The target is a CBM2 domain-containing protein from Micromonosporaceae.

Target sequence: MGAWSVDTPDVRGTYRVVQSFRDGFIGEILIKNTAGSDRAWTVRLDFPAGVGELRNQWLEGQPQPVFTQVDGEFVWRSTVDVRPGSTVSLRFQFGRVNAAPVPSVCTVNDAPCAFP

Starting binder sequence: RLKIDKTYKSLSDIFQRLYEFAEKQGLGSSDIKLDMKVNEKGNLVAVFSIKNLAKLFFVFDEKEKIWELFRIIFN

The two are predicted to dock like this:
């Protein structure tokens, strides 16, 4: 009985807080493509009540994604596919009012984000 | 006095530096706005606006993977 695989997503995200300020924070979802071909991505992100408003959002050193809100969730869609083995750093700046900066929803292509 | 390096590896590093300056002026991270553009050569440009104080312009060097400051406008 040899080894067997556990399904892992081809495109996966890791969430972390990059910087904390007195009145807000910058978070990151690091998106990695482990597939053998280019991949587009969609990020869904939400927080519990009490995290402040989204102030700024960007991809580090990459063309901007398309941003929208759907039923209160923050949604980003890629405009440039991610090459095999490559990563893209999605960053966002929120206010902070009465909540820890821990997402209630974090997915990349419907796969849950990892938390370090 | 705004002390800022010529180059940075990430926009978040720039945010941190500008936040330190803004805080000394009685402002907060909510007073720093980022606008992303593409210039006529196709290079990424990031424009940071600190409310009522300054705008700072950075261009991304694709070869070196760094952001380089090329203009500051003080209010």
């Amino acid at each position: 009985m040899g080894a067997w695989s556990v399904d892992t997503p081809d495109v996966r995200g890791t969430y972390r807080v990059v910087q904390s300020f007195r009145d807000g924070f910058i978070g990151e979802i690091l998106i990695k493509n482990t597939a053998g071909s280019d991949r587009a991505w969609t990020v869904r992100l939400d927080f519990p009540a009490g995290v402040g408003e989204l102030r700024n959002q960007w991809l580090e050193g990459q063309p901007q994604p398309v941003f929208t809100q759907v039923d209160g969730e923050f949604v980003w869609r890629s405009t440039v596919d991610v090459r095999p083995g490559s990563t893209v750093s999605l960053r966002f700046q929120f206010g902070r009012v009465n909540a820890a900066p821990v997402p209630s929803v974090c997915t990349v292509n419907d796969a849950p984000c990892a938390f370090p | 006095r705004l002390k800022i390096d010529k180059t940075y590896k990430s926009l978040s590093d720039i945010f941190q530096r500008l936040y330190e300056f803004a805080e000394k002026q009685g402002l907060g991270s909510s007073d720093i706005k980022l606008d992303m553009k593409v210039n006529e050569k196709g290079n990424l440009v990031a424009v940071f606006s600190i409310k009522n104080l300054a705008k700072l312009f950075f261009v991304f060097d694709e070869k070196e993977k760094i952001w380089e400051l090329f203009r500051i406008i003080f209010n």

All structures and outcomes here are computed predictions, with no experimental measurement behind them.

## Mutant 1: Q16E, N39D, E62K

In the starting binder, helix residue Q16 rests against target Q19, strand residue N39 has no lasting contact, and loop residue E62 grazes target G61. Together, Q16E, N39D and E62K are predicted to leave binding about the same, so the starting design remains the baseline. E16 still meets target Q19, while D39 and K62 do not engage. Binder S12 loses its hydrogen bonds to target E60, perhaps offset by new contacts there from binder S10 and W67.

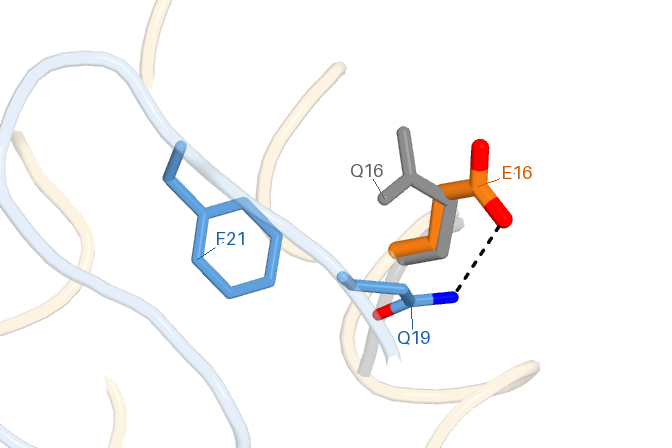
Q16E beside target Q19 and F21, with the old side chain in gray, the new one in orange and target residues in blue. Throughout, dashed lines are the polar contacts of just the one model drawn; the discussion ignores those that don't recur across predictions.

## Mutant 2: Q16L

Q16L makes the helix residue lying against target Q19 hydrophobic. This mutant is predicted to bind better and becomes the baseline. L16 reaches both Q19 and F21 of the target, although binder S29 loses touch with F21. Leucine probably gives the aromatic ring a better nonpolar partner.

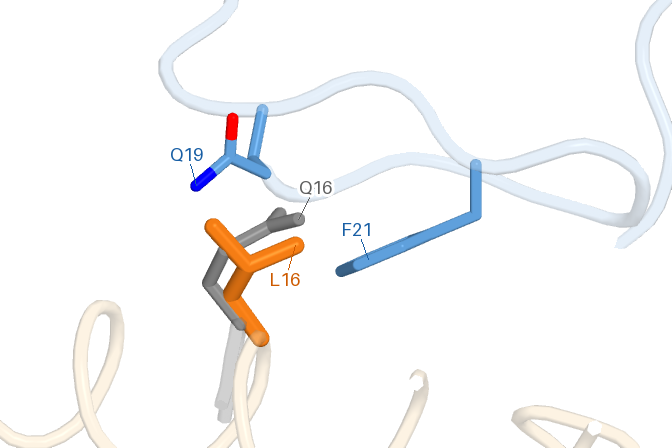
Q16L with target Q19 and F21.

## Mutant 3: L11F

L11F enlarges a helix residue that sits against target W58 and E60 and hydrogen-bonds to E60 through its backbone. The edit is expected to reduce affinity sharply and is dropped. F11 keeps the backbone bond and the W58 contact but no longer nestles against E60, and binder S12 and F15 shift their contacts. The ring may be too bulky to let the helix seat properly.

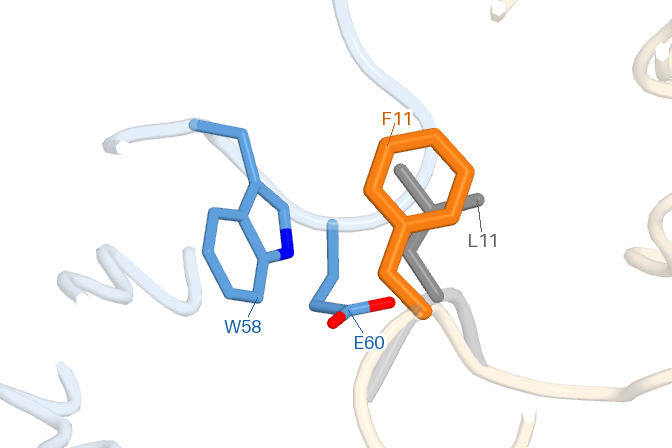
L11F with target W58 and E60.

## Mutant 4: L11Y

L11Y puts tyrosine in place of the same leucine next to target W58 and E60. The mutant is expected to be a far weaker binder, and L11 stays. The complex cannot be modelled reliably, so the new contacts are unknown, though a poor fit for aromatic rings would agree with L11F.

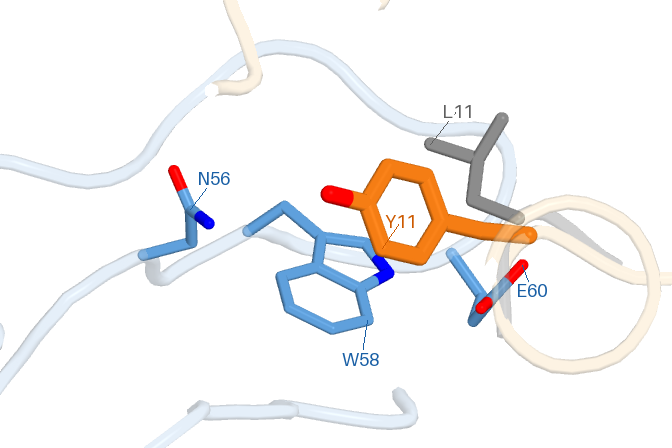
L11Y near target N56, W58 and E60.

## Mutant 5: F60D

F60D replaces a ring on the binder's third strand, which covers target G61, with a short acid. It is predicted to diminish binding and is not kept. D60 only skims G61, so lost nonpolar cover is a likely cause. Binder S12 also lets go of target E60, but mutant 1 tolerates that.

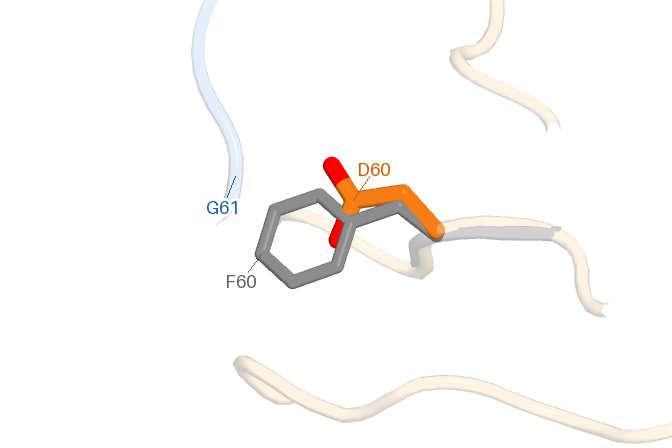
F60D beside target G61.

## Mutant 6: S29R

S29R alters a loop serine that hydrogen-bonds to target D23, R55 and Q93. It is predicted to destabilize the complex greatly, and the baseline stands. R29 forms a salt bridge with target D23 and touches target F21, but the serine's backbone and side-chain bonds disappear. Arginine is probably too long for this close polar network.

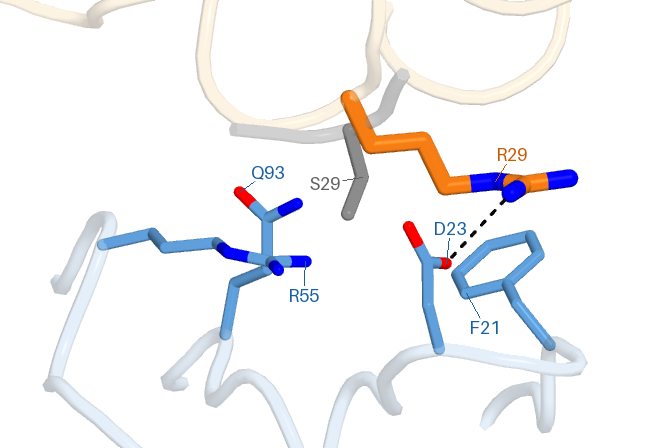
S29R among target F21, D23, R55 and Q93.

## Mutant 7: L16Y

L16Y places a ring where leucine contacts target Q19 and F21. Predicted binding is essentially unchanged, so L16 stays. Y16 touches the same residues, suggesting that leucine already supplies the useful nonpolar surface.

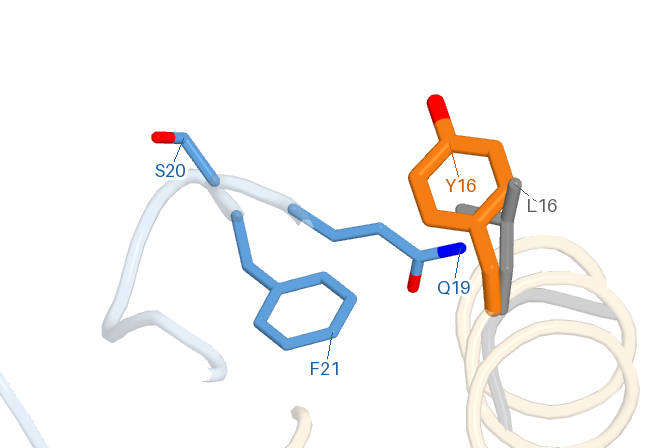
L16Y with target Q19, S20 and F21.

## Mutant 8: L34F

L34F enlarges a first-strand residue that lies against target N56 and W58, its backbone hydrogen-bonded to N56. The mutant is predicted to bind much worse and is discarded. F34 still touches both residues, but it and binder I32 lose their backbone bonds to N56. The extra bulk likely pries the strand away from the target.

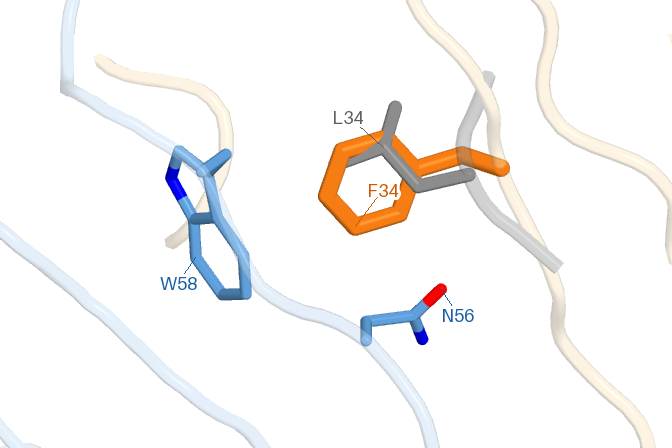
L34F against target N56 and W58.

## Mutant 9: L44N

L44N makes a second-strand residue polar where it meets target G61 and Q62. Affinity is expected to hold about steady, and the baseline keeps L44. N44 only brushes target G61, Q62 and P63, while binder W67 replaces S12 in hydrogen-bonding to target E60. The leucine's contact seems to contribute little.

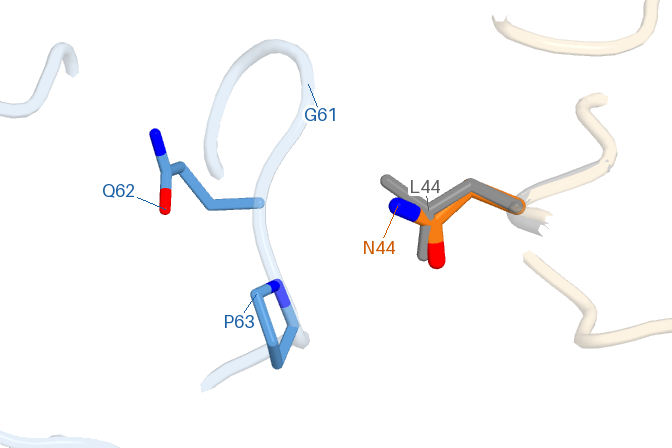
L44N near target G61, Q62 and P63.

## Mutant 10: S30K

S30K lengthens a loop residue that touches target R55. The edit is predicted to boost binding and joins the baseline. K30 has the same partner, so the contacts do not explain the gain, which comes despite both residues being positively charged.

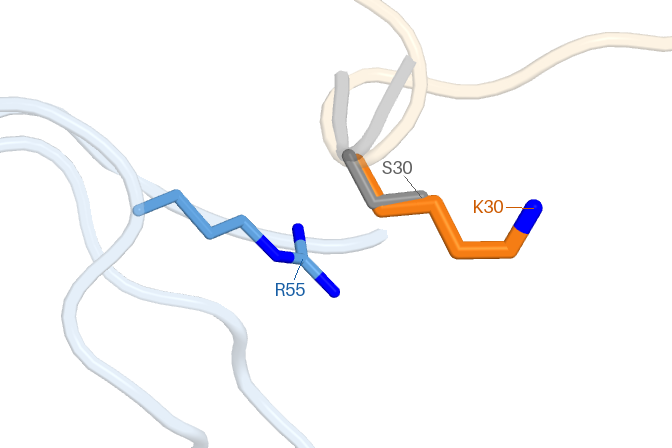
S30K beside target R55.

## Mutant 11: S29H, K30W, W67N

S29H, K30W and W67N change the serine bonded to target D23, R55 and Q93, the lysine against target R55, and a fourth-strand tryptophan grazing target E60 and G61. The combination is expected to be a much weaker binder, and none of it is kept. H29 bonds to D23 and Q93 but lacks the serine's backbone bonds, W30 spreads over target E53, R55 and G95, and N67 disengages. Binder S12 and Y19 lose hydrogen bonds to target Q19 and R22, respectively. A bulkier loop may displace the helix, but no single edit can be blamed.

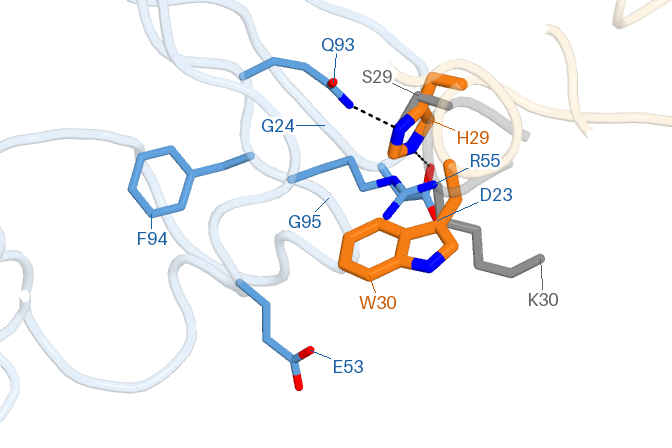
S29H and K30W with target residues including D23, E53, R55, Q93 and G95.

## Mutant 12: K6P, S10T, F74Y

Of the residues changed by K6P, S10T and F74Y, only loop residue S10 reaches the target, lightly, at E60 and R91. The set is predicted to stabilize the complex, and all three edits enter the baseline. T10 sits more firmly against target E60, while P6 in a loop and Y74 on the fourth strand stay off the interface. Threonine's methyl group may improve the fit, or proline may stiffen the loop, but their effects cannot be separated.

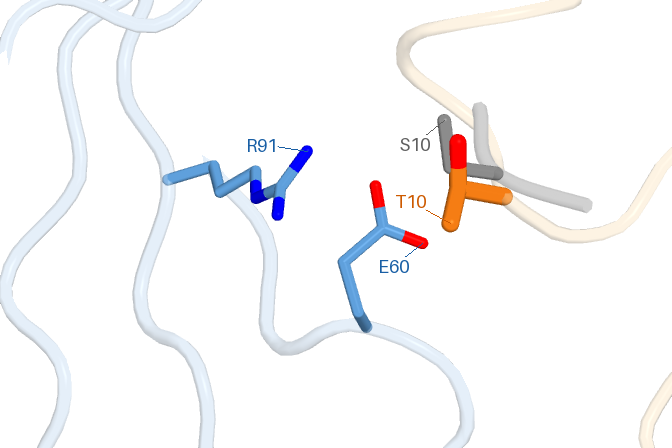
S10T with target E60 and R91.

## Mutant 13: Y19K

Y19K removes a helix tyrosine that leans on target F21 and hydrogen-bonds to the backbone of target R22. This mutant is predicted to bind worse, so Y19 stays. K19 still reaches F21 but loses the bond, and binder E23 leaves its salt bridge with R22 to sit near the like-charged target D23. The tyrosine probably helps position this part of the helix.

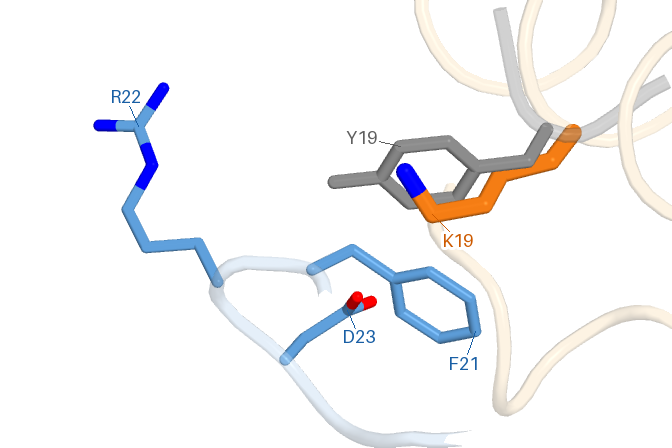
Y19K near target F21, R22 and D23.

## Mutant 14: E23Y

E23Y replaces the helix glutamate that forms a salt bridge with target R22. No real change in affinity is expected, and the baseline retains E23. Y23 lies along R22 and hydrogen-bonds to it, which apparently makes up for the lost charge pair.

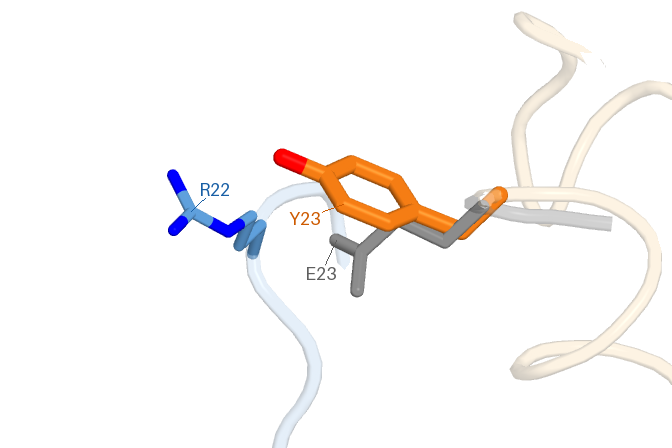
E23Y beside target R22.

## Mutant 15: K33Q

K33Q neutralizes a first-strand lysine that hydrogen-bonds to the backbone of target R55. The mutant is predicted to bind about equally well and is not adopted. Q33 bonds to target N56 instead, likely an even trade.

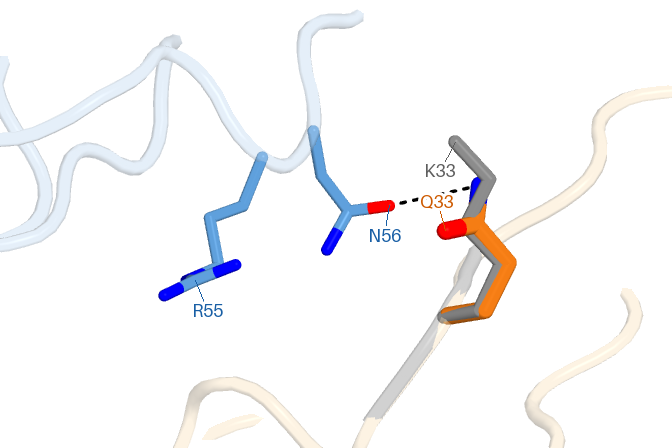
K33Q with target R55 and N56.

## Mutant 16: S29P

S29P puts proline at the loop position bonded to target D23, R55 and Q93. It is predicted to diminish binding severely, and S29 is retained. P29 touches target F21 and D23 but keeps only the backbone bond to Q93, and binder Y19 and E23 lose their links to target R22. Proline has neither a backbone NH nor a hydroxyl, which probably unravels the network.

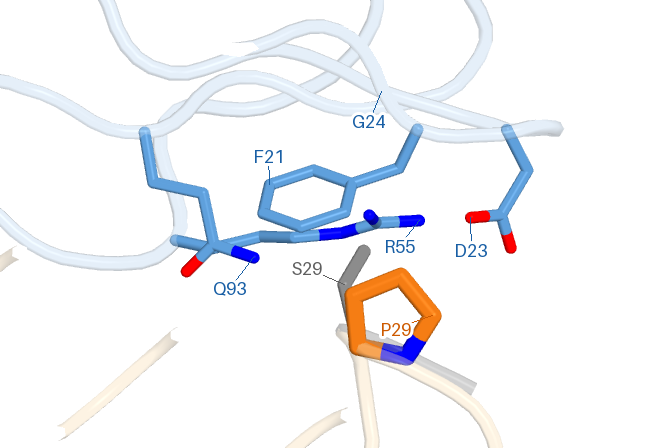
S29P among target F21, D23, G24, R55 and Q93.

## Mutant 17: F15Y, S29G, L34M

F15Y alters the helix ring against target F21, I26 and Q93, S29G removes the hydroxyl bonded to target D23 and R55, and L34M changes the leucine against target N56 and W58. Together they are expected to reduce affinity greatly, leaving the baseline in place. Y15 adds a hydrogen bond to Q93, G29 keeps only the backbone bonds, and M34 stops pressing against N56 while keeping its backbone bond. Binder Y19 switches from target R22 to D23. The lost serine is a plausible cause, given the other edits at that position, but it is not isolated here.

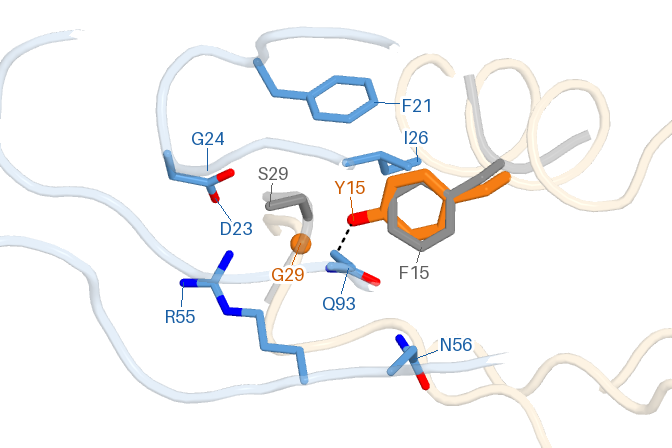
F15Y and S29G with target residues including F21, D23, I26, R55 and Q93.

## Mutant 18: W67Q

W67Q replaces the fourth-strand tryptophan at the fringe of target E60 and G61. The mutant is expected to be a weaker binder and is set aside. Q67 has no lasting target contact. So small a change in contacts hardly explains the result, although the tryptophan may support the binder's own fold.

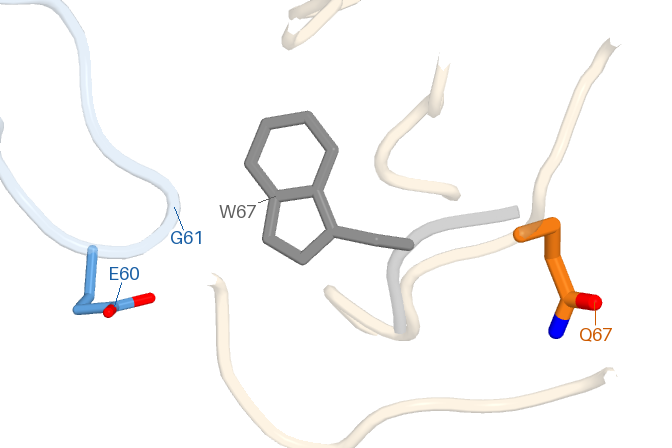
W67Q near target E60 and G61.

## Mutant 19: L11K

L11K puts a charge at the helix position that rests on target W58 and bonds through its backbone to target E60. The edit is predicted to destabilize the complex strongly and is rejected. K11 keeps those contacts, lies along E60 and adds a hydrogen bond to the backbone of target L59, while binder L44 slides from target G61 to P63. Partly burying a charge probably costs more than the new bond returns.

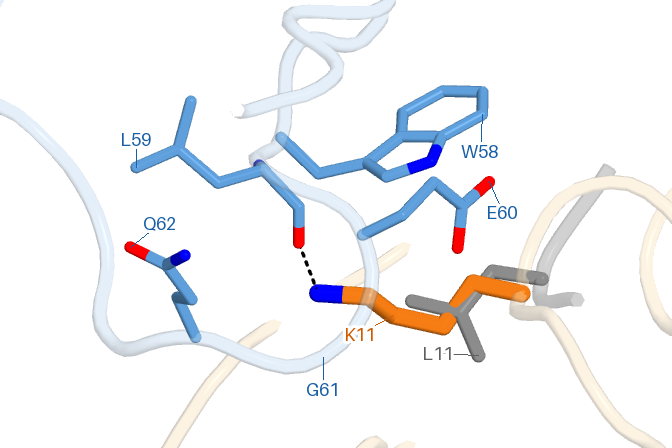
L11K among target W58, L59, E60, G61 and Q62.

## The final design

The best design overall is mutant 12, which carries K6P, S10T, Q16L, S30K and F74Y. It is predicted to bind far better than the starting design, with a confidently modelled interface.

Final binder sequence: RLKIDPTYKTLSDIFLRLYEFAEKQGLGSKDIKLDMKVNEKGNLVAVFSIKNLAKLFFVFDEKEKIWELFRIIYN

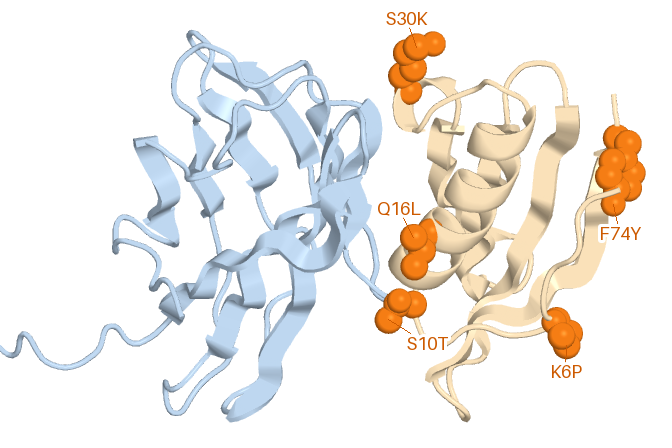
The final complex, with the target in pale blue, the binder in pale orange and side chains that differ from the start as orange spheres.

## What this target wants

The predictions favor leucine at binder positions 11 and 34, against target W58, with the backbone of binder I32 and L34 close enough to bond to target N56. They also favor serine at binder position 29, whose backbone and hydroxyl engage target D23, R55 and Q93.

Around target F21, the preferred binder has leucine or tyrosine at 16 and tyrosine at 19, alongside F15, which is never edited alone. Near target G61, binder F60 and W67 fare better than their polar replacements. Lysine is favored over serine at binder position 30, and P6, T10 and Y74 are favored as a set. Binder positions 23, 33 and 44 tolerate the alternatives tried.

The predictions argue against aromatic or positively charged side chains at binder position 11, phenylalanine at 34, and replacing S29. An added salt bridge or hydrogen bond is not expected to make up for a poor fit at these positions.